# Mutating a minibinder against an AAA lid domain

The binder covers a largely helical surface of a ChlI/MoxR AAA lid domain-containing protein from Bacteroidota, with nonpolar patches, several arginines and an adjoining strand. All structures and binding effects here are computed, not measured, and may be mistaken.

Target sequence: MNDLTIEEEQRILRANMSVDGLPTPTAVVTKKQILEARNLVREIYLDEKVEKYIIDLVFATRSPENVGLGHLTELISFGASPRASIGLGLAAKAHAFMDHRGYVTPEDVRAVAMDVMRHRVGLTFEAEAENITQEQIVTEIMDSVIVP

Starting binder, 93 residues: SDEDEREEIILAIAAQLAQLLELVELYEDGDEDDKEEIRSVIEKVMEKLKELPGDVVVVVSPGDGNPFFISNKMTPDEVKEELIEFFKDDDDD

Each step mutates the parent sequence, the best design so far, and is compared with it.

## Step 1: E22Y

Binder Glu22, in helix 1, forms salt bridges with target Arg38 and Arg42 and touches Leu90. Can tyrosine replace it?

Result: The variant is predicted to bind far more weakly and is dropped. It has no reliable pose, probably because a bulky, neutral ring cannot pair with the arginines as a carboxylate does.

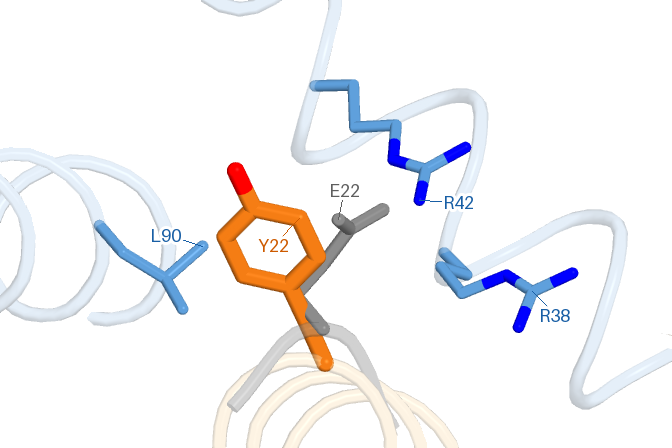
E22Y beside target Arg38, Arg42 and Leu90, with the old side chain gray, the new one orange and target residues blue. Only one of the repeated predictions is pictured each time, with dashes for its possible hydrogen bonds; the text counts only contacts that most of the models share.

## Step 2: F69M

Binder Phe69, in strand 2, has no lasting target contact. What does methionine do here?

Result: Predicted affinity is essentially unchanged, and Phe69 stays. Methionine makes no lasting contact either.

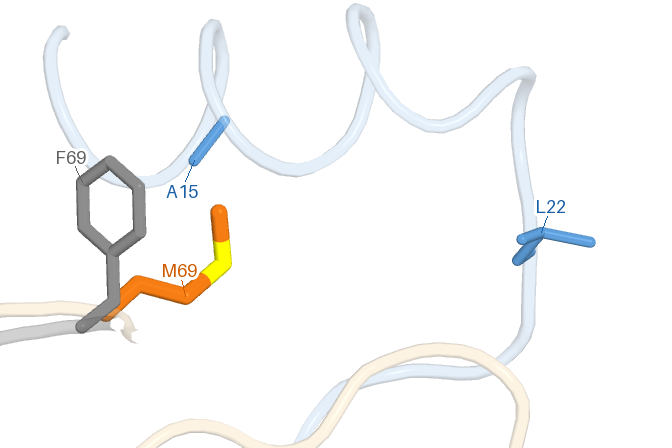
F69M with target Ala15 and Leu22.

## Step 3: P67V

Binder Pro67 lies in a loop, without steady target contact. How does valine fare?

Result: It underperforms badly in silico, yields no dependable pose and is discarded. Contacts do not explain this; proline's rigid ring may shape the loop.

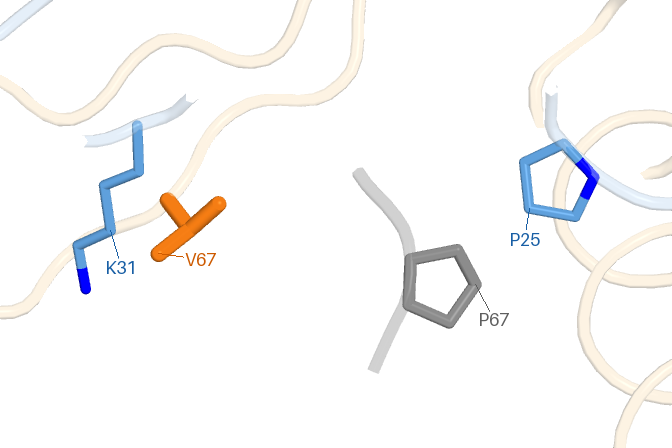
P67V overlaid on the parent pose, with target Pro25 and Lys31.

## Step 4: A14I

Binder Ala14, in helix 1, only grazes target Val29, Gln33, Ile34 and Ala37. What follows from a larger side chain?

Result: The variant is predicted to bind more tightly and becomes the parent sequence. Ile14 rests against Val29 and Gln33, apparently filling space that alanine leaves empty. Binder Leu11 also reaches target Met98 as Gln16 loses it, and binder Gln19 and Leu23 meet target Leu90.

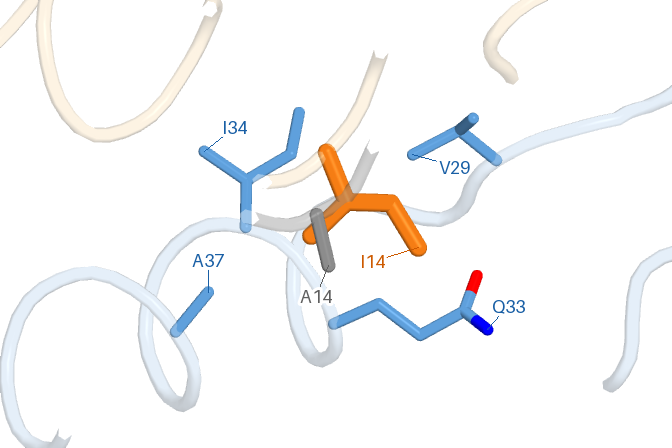
A14I with target Val29, Gln33, Ile34 and Ala37.

## Step 5: R6F + I13F + L17W + E25Q

In binder helix 1, Arg6 brushes target Thr26 and Val28, Ile13 brushes Val29, Leu17 contacts Ile34, and Glu25 pairs with Arg38 and Arg42. What do three aromatics and an amide do?

Result: Predicted affinity is much lower, so none is kept. No convincing pose emerges. Crowding and lost charge are both plausible, but cannot be separated.

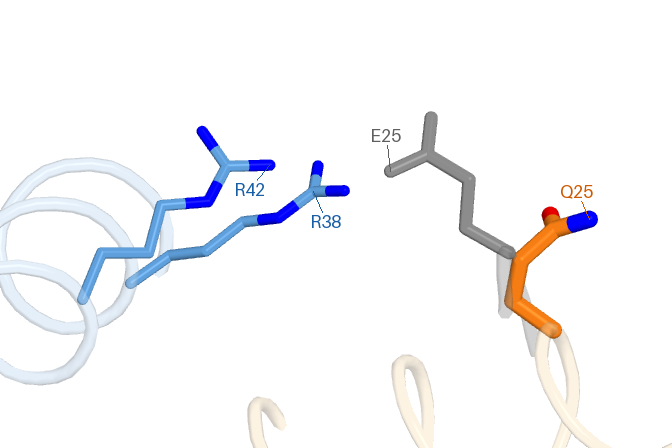
E25Q overlaid on the parent pose, with target Arg38 and Arg42.

## Step 6: Q19L

Binder Gln19, in helix 1, lies against target Leu90, Ala91 and Ala94. How does leucine compare?

Result: It is predicted to bind about equally well, and Gln19 remains. Leucine touches the same residues, suggesting that similar bulk matters more here than polarity.

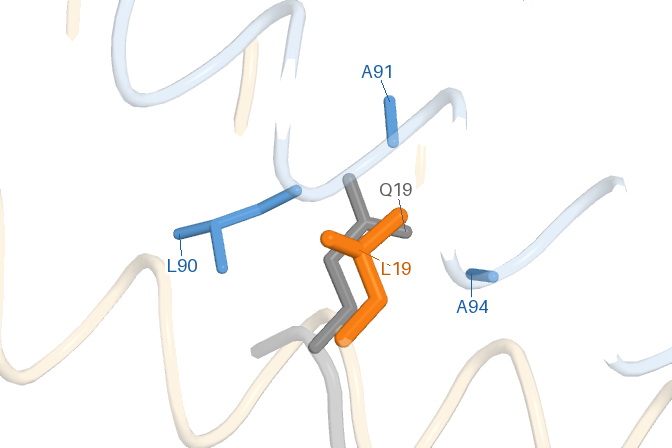
Q19L with target Leu90, Ala91 and Ala94.

## Step 7: Q16L + E22D + K44R + V56M

In the binder, Gln16 has no steady contact, Glu22 pairs with target Arg38 and Arg42, Lys44 in helix 2 pairs with Asp115, and Val56 in strand 1 skims Thr26. What is their combined effect?

Result: The set is predicted to improve binding, and all four mutations enter the parent sequence. Leu16 meets target Met98, while Asp22 and Arg44 preserve the salt bridges. Met56 lies against target Pro23 and Pro25 and forms backbone hydrogen bonds with Thr26. Binder Arg6 and Leu52 also engage Thr26, and Ile10 reaches Ala27. Added packing with charges intact may explain the gain, though no single mutation can be credited.

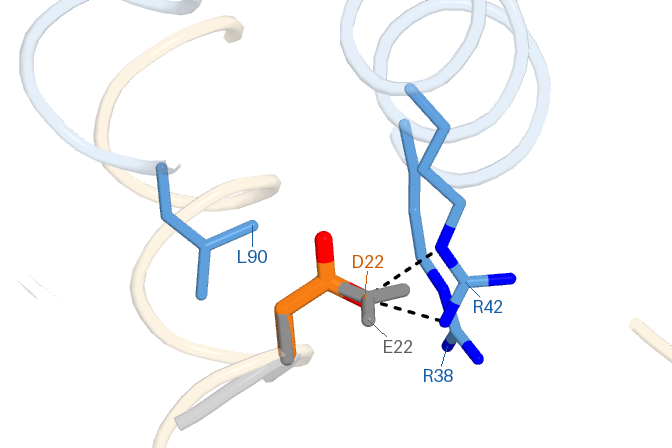
E22D with target Arg38, Arg42 and Leu90.

## Step 8: F87Y

Binder Phe87, in helix 3, nestles against target Lys31, Ile34 and Leu35. What difference does a hydroxyl make?

Result: The variant is predicted to bind worse and is set aside. The pose shifts, and Tyr87 holds no steady contact. This largely nonpolar site probably accommodates the polar tip poorly.

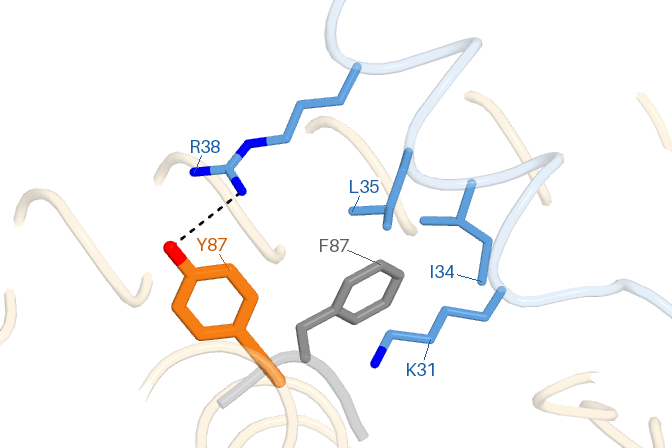
F87Y with target Lys31, Ile34, Leu35 and Arg38.

## Step 9: E8L + D34E + F87V + D93R

Binder Glu8 hydrogen-bonds to target His100, Asp34 pairs with Arg83 and Arg120, Phe87 covers Lys31, Ile34 and Leu35, and the terminal Asp93 grazes Asn39 and Arg42. How does this combination perform?

Result: It is predicted to impair binding severely and is not retained. In a shifted pose, Glu34 keeps both salt bridges, but Leu8 cannot make the hydrogen bond, and Val87 and Arg93 lack steady contacts. Losing Phe87 may contribute, as step 8 suggests.

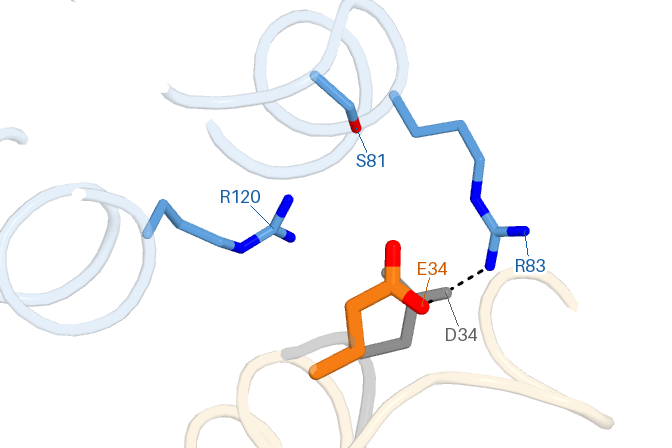
D34E with target Ser81, Arg83 and Arg120.

## Step 10: I10V

Binder Ile10, in helix 1, sits against target Ala27. What happens with one carbon fewer?

Result: Predicted affinity is lower, so Ile10 stays. Valine scarcely reaches Ala27 and Val29, and binder Ile14, Val59 and Val60 each lose a packing contact. The longer side chain seems to support packing around the target strand.

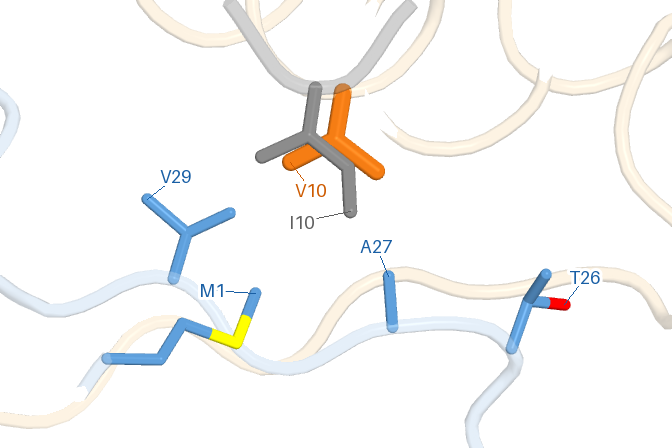
I10V with target Thr26, Ala27 and Val29.

## Step 11: L21M + E36R + E37Q + V59R

Binder Leu21 touches target Arg38. In helix 2, Glu36 touches His119 and Glu37 pairs with Arg120, while Val59 in strand 1 contacts Val29 and Ile34. How do the replacements fare?

Result: They underperform by a wide margin in silico and are dropped. Met21 adds target Leu35, Arg36 still touches His119, and Gln37 trades its salt bridge for hydrogen bonds. The pose moves: Arg59 packs against Pro25 instead, and binder Met56 loses its hydrogen bonds to Thr26. Disturbed strand pairing and added positive charge are possible causes.

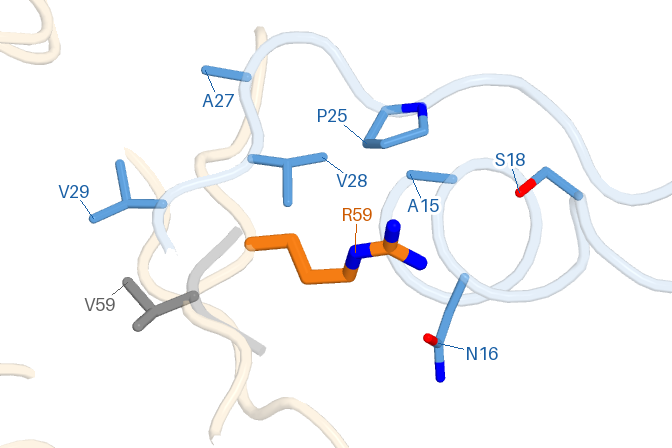
V59R with target Pro25, Ala27, Val28 and Val29.

## Step 12: E37S + L49Y + F69Y + K73H

Binder Glu37 pairs with target Arg120, and Leu49 in helix 2 contacts Thr26. Phe69 and the loop residue Lys73 have no steady contacts. What does changing all four do?

Result: The variant is predicted to bind much worse, leaving the parent sequence unchanged. Ser37 hydrogen-bonds to target Arg120 and the Val116 backbone, and Tyr69 reaches Met17, but Tyr49 and His73 hold no contact. The lost salt bridge and Thr26 packing may outweigh these additions.

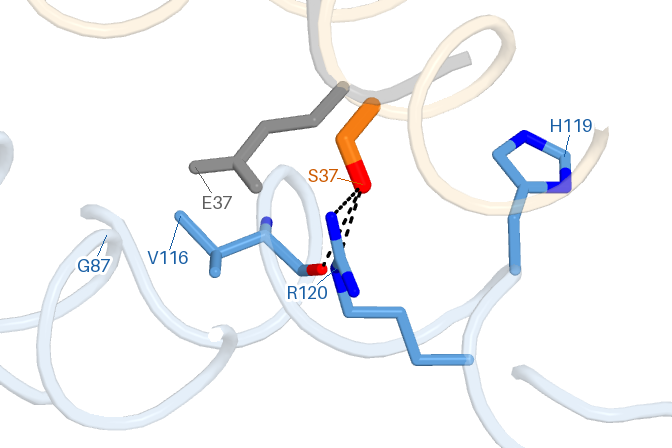
E37S with target Val116, His119 and Arg120.

## Step 13: E25L

Binder Glu25, in helix 1, forms a salt bridge with target Arg38. Can leucine stand in?

Result: The mutation is predicted to impair binding and is not kept. Leucine hardly touches Arg38, so little seems to compensate for the missing charge pair.

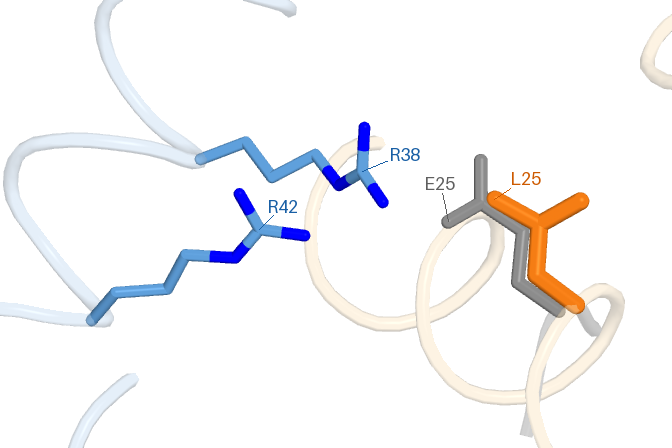
E25L with target Arg38 and Arg42.

## Step 14: L17E + L21H + E37Q + R44K

Binder Leu17 and Leu21 lie against target Ile34 and Arg38, respectively, while Glu37 pairs with Arg120 and Arg44 with Asp115. How does this more polar set compare?

Result: Predicted affinity is far lower, with no reliable pose, and the set is discarded. A charge against nonpolar Ile34 is one suspect. Lys44 seems a less likely cause, since it pairs with Asp115 in earlier designs.

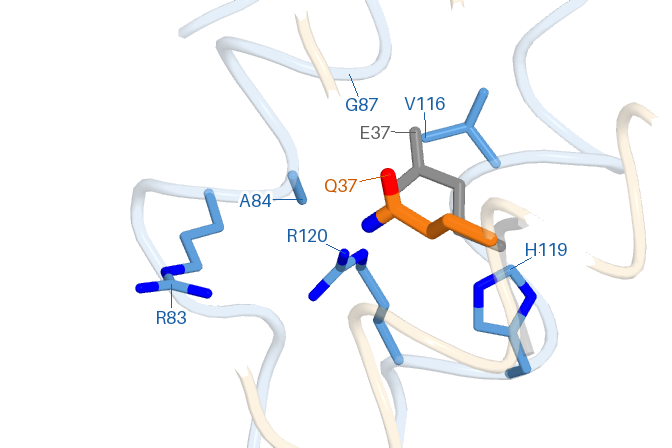
E37Q overlaid on the parent pose, with target Arg83, Val116 and Arg120.

## Step 15: L11V + L23Y + R44Y + F69Y

Binder Leu11 contacts target Phe97, Leu23 skims Leu90, Arg44 pairs with Asp115, and Phe69 has no steady contact. What do a valine and three tyrosines bring?

Result: The variant is predicted to bind far more weakly and is dropped. Without a dependable pose, the cause is uncertain, but Tyr44 cannot form a salt bridge and Val11 may fall short of Phe97.

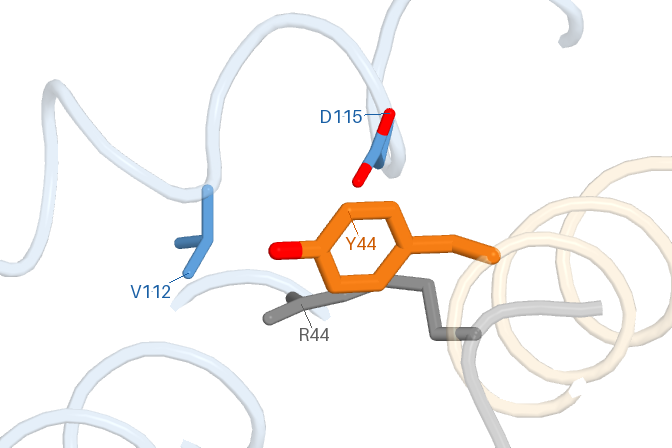
R44Y overlaid on the parent pose, with target Val112 and Asp115.

## The resulting design

The best design comes from step 7 and carries A14I + Q16L + E22D + K44R + V56M. It is predicted to bind far more tightly than the starting binder, with a confidently modelled interface.

Final sequence: SDEDEREEIILAIIALLAQLLDLVELYEDGDEDDKEEIRSVIERVMEKLKELPGDMVVVVSPGDGNPFFISNKMTPDEVKEELIEFFKDDDDD

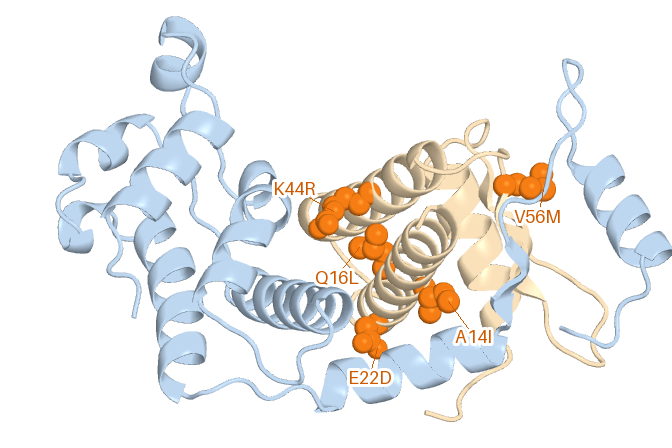
The final complex, with the target pale blue, the binder pale orange and side chains that differ from the start as orange spheres.

## What this target wants

The predictions favor close nonpolar packing along binder helix 1: isoleucine at 10 and 14 against target Ala27, Val29 and Ile34, leucine at 17 against Ile34, and Leu11, Ala12, Ala15 and Leu16 over Phe97 and Met98. Position 19 accepts glutamine or leucine. Binder Phe87 covers target Lys31, Ile34 and Leu35, while binder Met56, Val58 and Val60 pair backbones with the target from Thr26 to Lys31.

They also favor complementary charges: acids at binder 22 and 25 for target Arg38 and Arg42, acids at 34 and 37 for Arg83 and Arg120, and a base at 44 for Asp115. Support for 34, 37 and 44 is less direct, since they change only in groups.

The predictions argue against neutralizing these acids, shortening Ile10, adding a hydroxyl to Phe87, or swapping Pro67 for valine, even though that proline has no steady target contact.